Q: The target is a DUF4843 domain-containing protein from Odoribacteraceae.

Target sequence: MKKILYLVIVVILLVRCDKYEMVQYDQGARINFVGDMNWANPGTFKEPYWSDDVELKYSFNFGINKQGEYLRYDTVQVGVKIMGDIANVPRKVALTTKSSEENVVNVLFPDAYYVDADTTSAVFRIVIERPAVRGTECLVELTFDYENSDFEEGLEERQVIELVIQDVVSKESWGVDDRTWEMYKDYFGTYSEAKARYVITQYGEQYGGTSFSGWFRNGYMLAMYYNMLFTDLETYKQACEEDPSKPTFIDENTGEWIEFPSQAK

Starting nanobody, numbered sequentially along the chain: QVQLVESGGGLVQVGGSLRLSCVVSGSISSLPVMGWYRQAPGKRREMVADIIDDIVTVYAGSVKGRFTISRDNAKKTSYLQMNNVKPEDTGVYYCRLESSGVYWGQGTQVTVSS

Predicted starting complex, target first:
Amino acid sequence: MKKILYLVIVVILLVRCDKYEMVQYDQGARINFVGDMNWANPGTFKEPYWSDDVELKYSFNFGINKQGEYLRYDTVQVGVKIMGDIANVPRKVALTTKSSEENVVNVLFPDAYYVDADTTSAVFRIVIERPAVRGTECLVELTFDYENSDFEEGLEERQVIELVIQDVVSKESWGVDDRTWEMYKDYFGTYSEAKARYVITQYGEQYGGTSFSGWFRNGYMLAMYYNMLFTDLETYKQACEEDPSKPTFIDENTGEWIEFPSQAK
Amino acid sequence: QVQLVESGGGLVQVGGSLRLSCVVSGSISSLPVMGWYRQAPGKRREMVADIIDDIVTVYAGSVKGRFTISRDNAKKTSYLQMNNVKPEDTGVYYCRLESSGVYWGQGTQVTVSS
């Protein structure tokens, strides 16, 4: 009986030591999101850095772009840093998303992400697919999938990137100056978001700017507005009849095709 | 000016294979999204496959597991490997580039014979 009791005590103590030793070894690697979510800054993408003041939030509006209605994807760079021991082998990272809304924005990942051997950081690329429904505004949380990763949870405040994804062309988002629009309404007609989407789609690449002010500042455009807007729209409508894959622009105010005033008398 | 030129289309037997190529030329600095679309007679042009940078591929459900998109950045070329083709794969296949603008090729005919 004493020998059996001592064996049980030793086994219990060994199990505690083994658990304690496993916990000590497992504390070697935890992962955090880091860095500036500014995808336009190439310097940020070479070596992710720790910044206490960086908000882990990315915003993109598919409605405001140079490709207009033809744009389908947005690519985002995401920085990570590990806490704990460095490994001499690549370590897997899996990402996942959670949406608070039923209209889910599709976030696409490659088959795998890795933190390279002998490194403490990485930059990953995620792909955001344009929502099917215009006027969409969605909040998506980008998180680690720890069960499919070689890392544990890091700092609580660095486990989630908030993705704010829109497809909106309002007066506010396009930056419409109401005074200027009213002054030139003989050229533009009544404002509609469908007109703004048409303008961005047709002219965003050629005449610069994806904002109202950028488009309007082109003095060549102003000199041509009464003829170019009307004439180009009529040509475009005919092209839509021949190619049903071309986007159509139905004015939300009328339920009909958008119209620009003809200045021909 | 940017041009996209498809090649590799033609007649293929049901269950056969075909490889399409698209070469991008002209003054363009990056090729972030390359894709393949198709249009059957009387139908809308539909996405077949997209490759976003070298990291993500997206496929239409009807071709998943049978078609593979790939790219060679040095040659500015995308490829669509079509395996185990079916009659419903018949159509005109268009190369698409999404970059600073959206560009299309002229299309190449694929005809699947039964």

All structures and binding outcomes here are computed, and none is measured.

Should V56L in CDR2, together with V102L in CDR3, go into the affinity-maturation round?

A: No; the pair is predicted to undermine binding badly. Binder V56 rests against target L108, F109, P110 and V127, and leucine loses V127. Binder V102 lies against target Q67 and Y70, and leucine keeps only Y70. Leucine's shape may fit less well, but neither edit can be blamed alone.

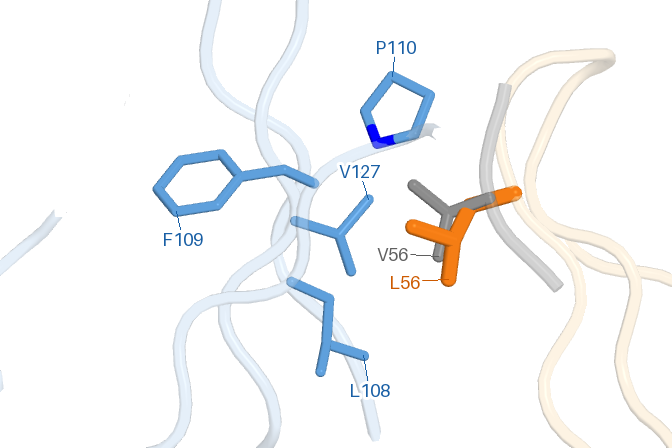
V56L beside target L108, F109, P110 and V127, with the old side chain gray, the new one orange and target residues blue. Here and below, any dashes link polar atoms that lie close in one sampled model; the discussion ignores those that don't recur across predictions.

Q: If I55S in CDR2 were adopted, would it be worth keeping?

A: No, predicted binding declines. Binder I55 covers target strand residues R125 and V127, whereas the small, polar serine only grazes P110. A new contact between binder R45 and target S245 apparently cannot replace that hydrophobic cover.

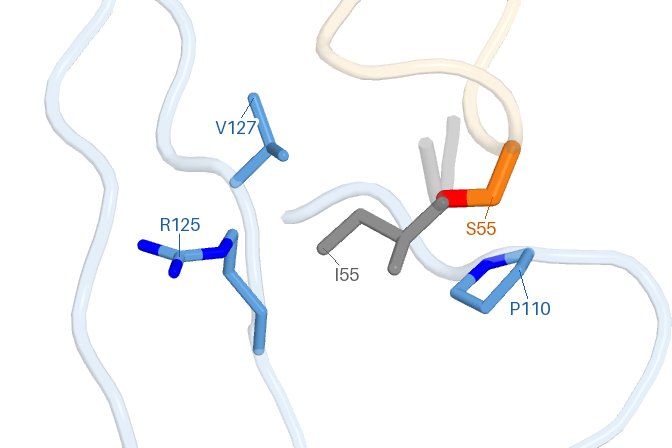
I55S with target P110, R125 and V127.

Q: After V102I, does the binder attach better than before?

A: Yes, it is predicted to attach better, and this candidate becomes the parent sequence. Isoleucine keeps both target partners, Q67 and Y70. It branches close to the backbone like valine, and its extra carbon may fill the space more snugly.

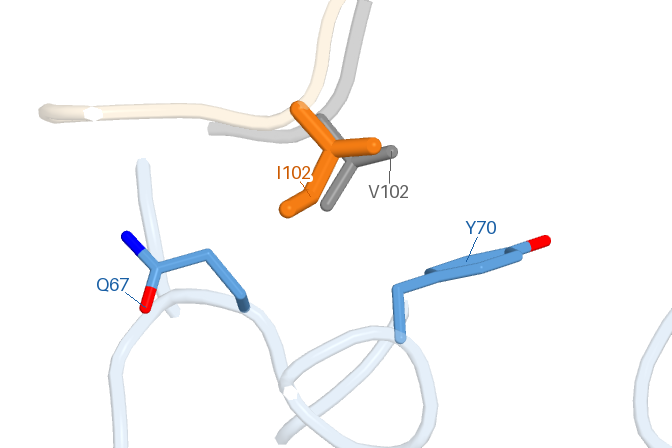
V102I with target Q67 and Y70.

Q: Does I52Y in CDR2, with S99H in CDR3, weaken or strengthen the association?

A: It greatly weakens the predicted association. In the parent sequence, I52 nestles against target Y73 and V127, while S99 just brushes target Q67. The candidate cannot be placed reliably on the target, so its contacts are unknown. Crowding by either new ring is one possible cause.

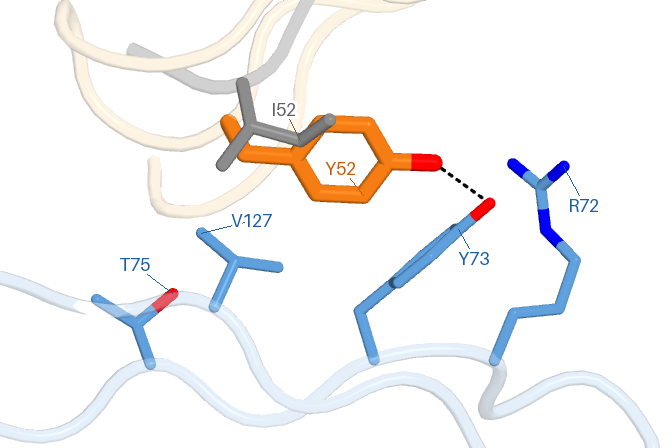
I52Y with target R72, Y73, T75 and V127.

Q: Should the CDR3 edits R96L and S100Y go forward?

A: No; they are expected to undermine binding. Binder R96 hydrogen-bonds to the backbone of target Y70 and leans on R72, but leucine hardly reaches R72 and cannot make that bond. At binder position 100, tyrosine trades a backbone hydrogen bond with target Q67 for contact with E205. Binder E98 gains a salt bridge to target R72 but loses its bond to the Y73 backbone. The lost hydrogen bonds may outweigh the gains.

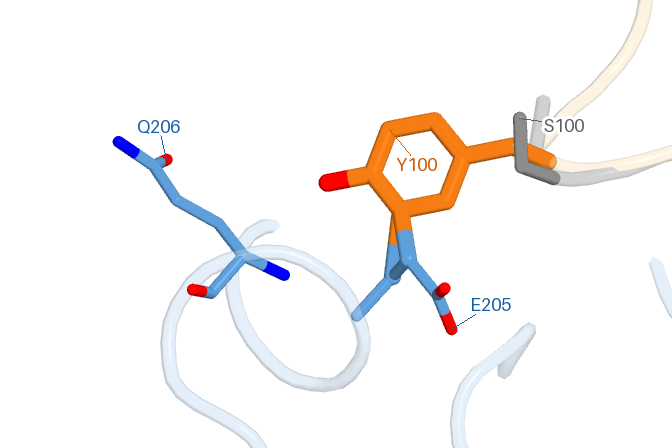
S100Y near target E205 and Q206, with the old binder laid onto the new pose.

Q: Would S30D in CDR1 be worth keeping?

A: Not especially; predicted binding barely changes, and the edit is left out. Neither serine nor aspartate holds a lasting contact with the target, so the added charge has no evident partner.

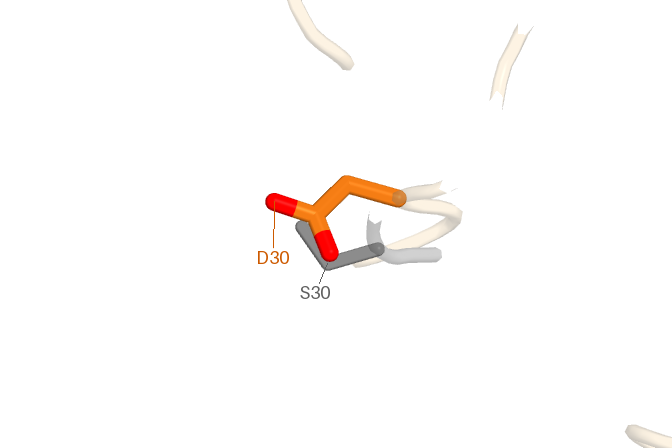
S30D, with no target residue close enough to be drawn.

Q: With D53Y in CDR2 and S99N in CDR3, does the binder attach better?

A: No, it is predicted to attach far less well. Binder D53 forms a salt bridge with target R125, which the uncharged tyrosine only skims. Binder N99 loses serine's faint touch on target Q67, and binder V56 slips off target P110. The broken charge pair is a likely cause, though the edits are not separated.

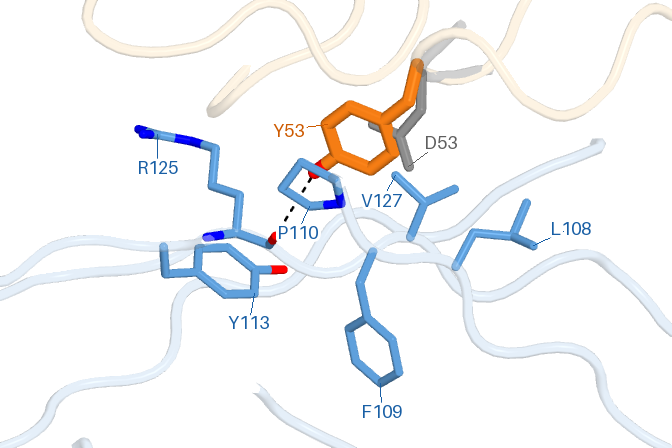
D53Y with target R125, V127, P110 and their neighbours, with the old binder laid onto the new pose.

Q: Does T57I in CDR2 weaken or strengthen the association?

A: Neither, according to the prediction, so the parent sequence stays. Swapping threonine's hydroxyl for a hydrophobic group changes no direct interaction, as neither residue engages the target steadily.

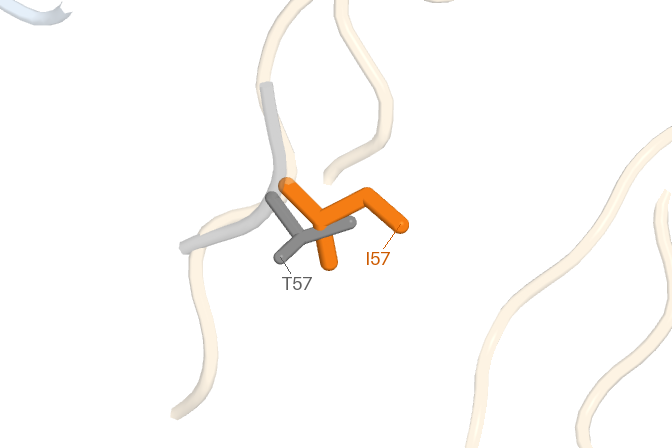
T57I, with no target residue near enough to show.

Q: Should S99Q go into the maturation round?

A: No; it is predicted to undermine binding. Glutamine loses the light contact with target Q67, and the neighbouring binder E98 loses its hydrogen bond to the target Y73 backbone. A larger residue may disturb CDR3 here, which would also fit the histidine and asparagine candidates, although both carry a second edit.

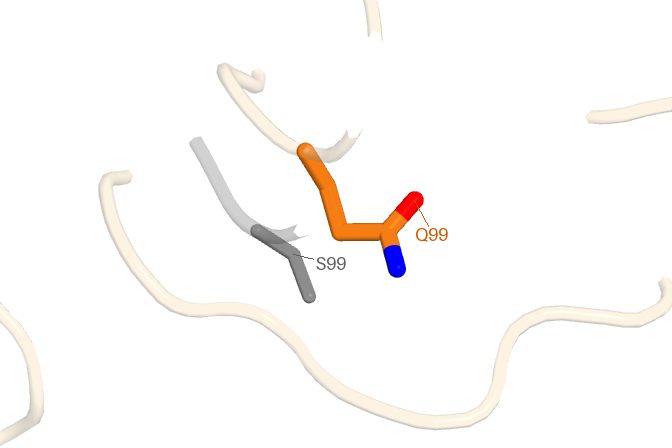
S99Q, with no target residue close enough to appear.

Q: If R96W were adopted, would it be worth keeping?

A: No, computed binding declines steeply. Tryptophan still lies against target R72, but the hydrogen bond to the Y70 backbone goes, as do binder E98's bonds to the backbone of target R72 and Y73. Together with the leucine candidate, this suggests that arginine supports a hydrogen-bond network that hydrophobic bulk cannot maintain.

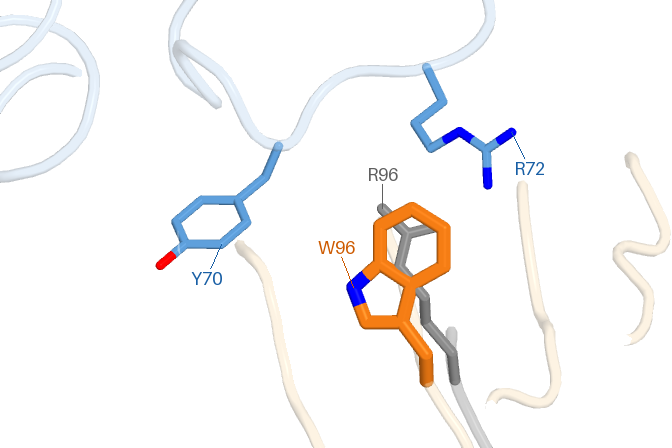
R96W with target Y70 and R72.

Q: After P32G in CDR1 and V56A in CDR2, does the binder attach better?

A: Yes, it is predicted to attach better, and both edits enter the parent sequence. Binder position 32 has no stable target contact either way. Alanine at 56 keeps target L108 but gives up F109, P110 and V127, so the contacts do not explain the gain. Glycine's flexibility or alanine's smaller size might let the loops settle, but the credit cannot be divided.

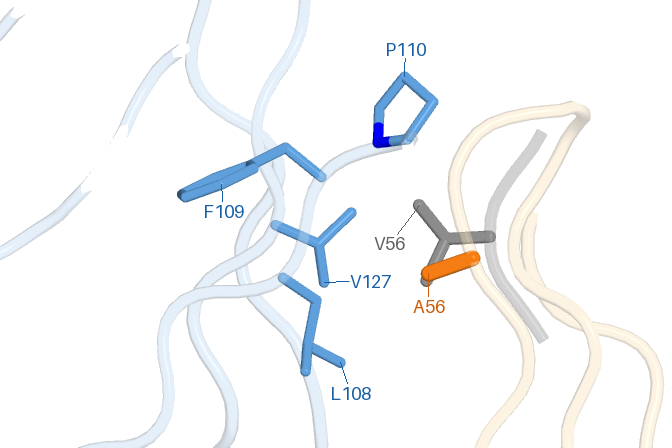
V56A with target L108, F109, P110 and V127.

Q: On this parent sequence, does T57I weaken or strengthen the association?

A: It strengthens the predicted association and is carried forward. Binder position 57 still makes no steady target contact, so any effect is presumably indirect. The same edit was neutral before G32 and the adjacent A56 arrived, which suggests that its value depends on its surroundings.

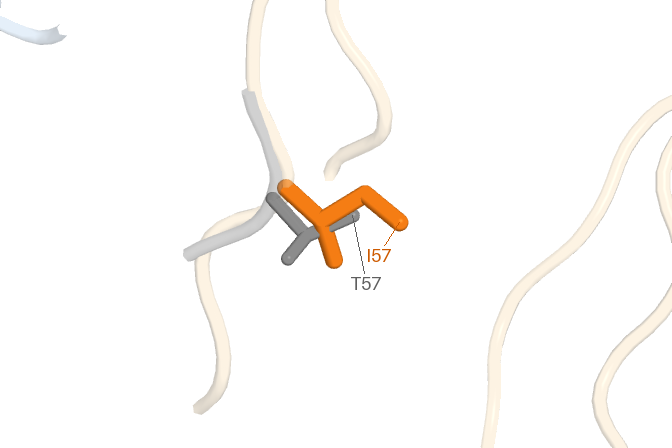
T57I in the G32 and A56 background, with no target residue close enough to be drawn.

Q: Should D50N in CDR2 go forward?

A: No; it is expected to undermine binding. Binder D50 forms a salt bridge with target R72, and both hydrogen-bonds to and rests against Y73. Asparagine preserves the Y73 interactions but loses the salt bridge, and binder R96 no longer leans on R72. Since the two side chains are similar in shape, the charge appears to be what matters.

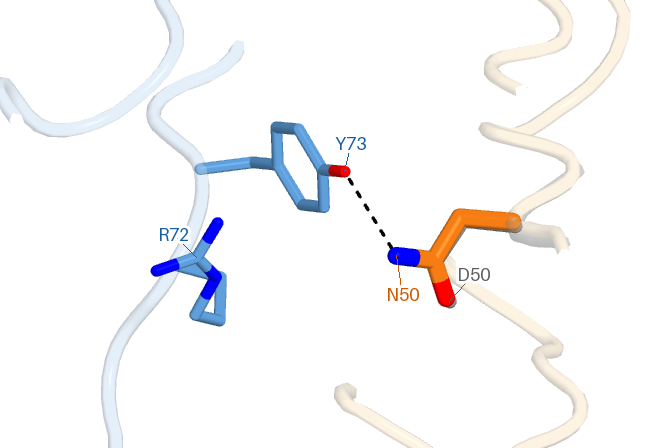
D50N with target R72 and Y73.

Q: Would D50I be worth keeping?

A: No, predicted binding falls sharply, and no dependable binding position emerges. Isoleucine can offer neither a charge to target R72 nor a side-chain hydrogen bond to Y73. Lacking both may be why it fares worse than asparagine.

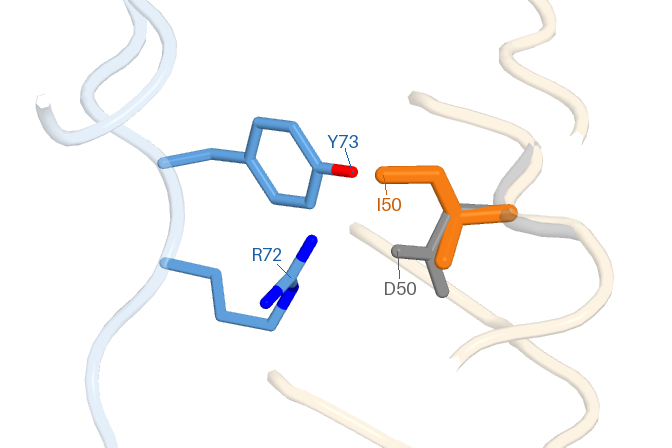
D50I with target R72 and Y73, with the variant laid onto the earlier design's pose.

Q: After G101Q in CDR3, does the binder attach better?

A: No, it is predicted to attach less well. Glycine brushes target Q67, and glutamine adds only a glancing contact with E205. That does not explain the decline, though the loop may need glycine's backbone freedom.

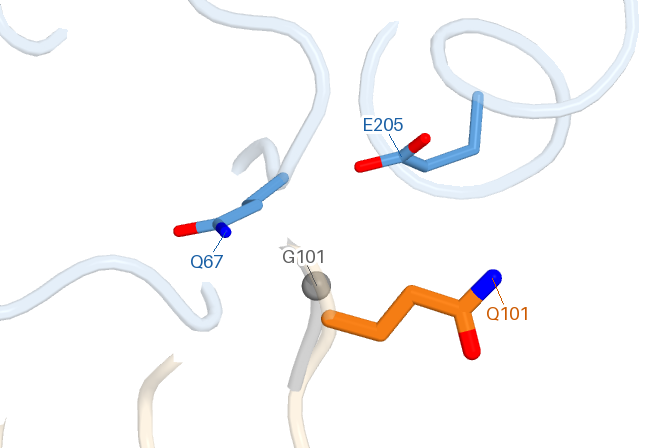
G101Q with target Q67 and E205.

Q: Does V33Y in CDR1 weaken or strengthen the association?

A: It weakens it greatly in the prediction. Tyrosine keeps valine's contact with target Y73 and adds a hydrogen bond to T75, while binder R44 gains contact with target P244. However, binder R96 comes away from target R72, and binder E98 loses both its contact with L71 and its bond to the R72 backbone. The large ring probably pushes CDR3 out of place.

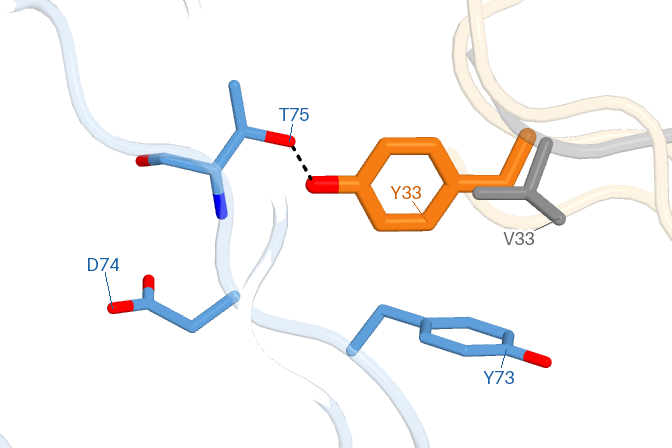
V33Y with target Y73, D74 and T75.

Q: Which design is best overall?

A: The one carrying P32G, V56A, T57I and V102I. It is predicted to bind far better than the start, with a confidently modelled interface.

Final sequence: QVQLVESGGGLVQVGGSLRLSCVVSGSISSLGVMGWYRQAPGKRREMVADIIDDIAIVYAGSVKGRFTISRDNAKKTSYLQMNNVKPEDTGVYYCRLESSGIYWGQGTQVTVSS

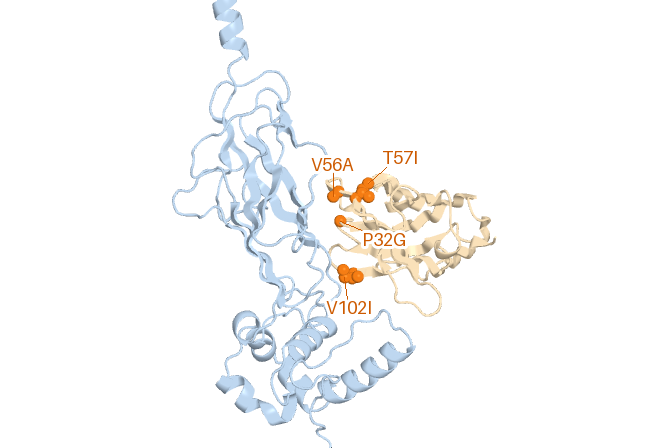
The whole final complex, with the target pale blue, the binder pale orange and the side chains that differ from the start as orange spheres.

Q: What does this target want from a binder?

A: The predictions favor a polar network around target Y70 to Y73. Binder D50 supplies a negative charge for R72, framework Y37 hydrogen-bonds to the same arginine, and R96 and E98 grip the target backbone. At the edges, binder R44 bonds to the backbone of target P244, and S100 to Q67.

On the target's strands, they favor acidic residues facing R125, here binder D53 and D54, and moderately sized hydrophobic ones against Y73 and V127, here V33, I52 and I55. Isoleucine at binder position 102 suits target Q67 and Y70. Glycine at 32 and alanine at 56 are favored as a pair, with isoleucine at 57 helping in their company.

They disfavor removing the charge at binder position 50, hydrophobic replacements for R96, serine at 55, and larger side chains at 33, 99 or 101. Aromatic rings at 52, 53 and 100 are also suspect, though each appears only alongside another edit. An added contact seems to be worth little if it costs the interactions around target R72 and Y73.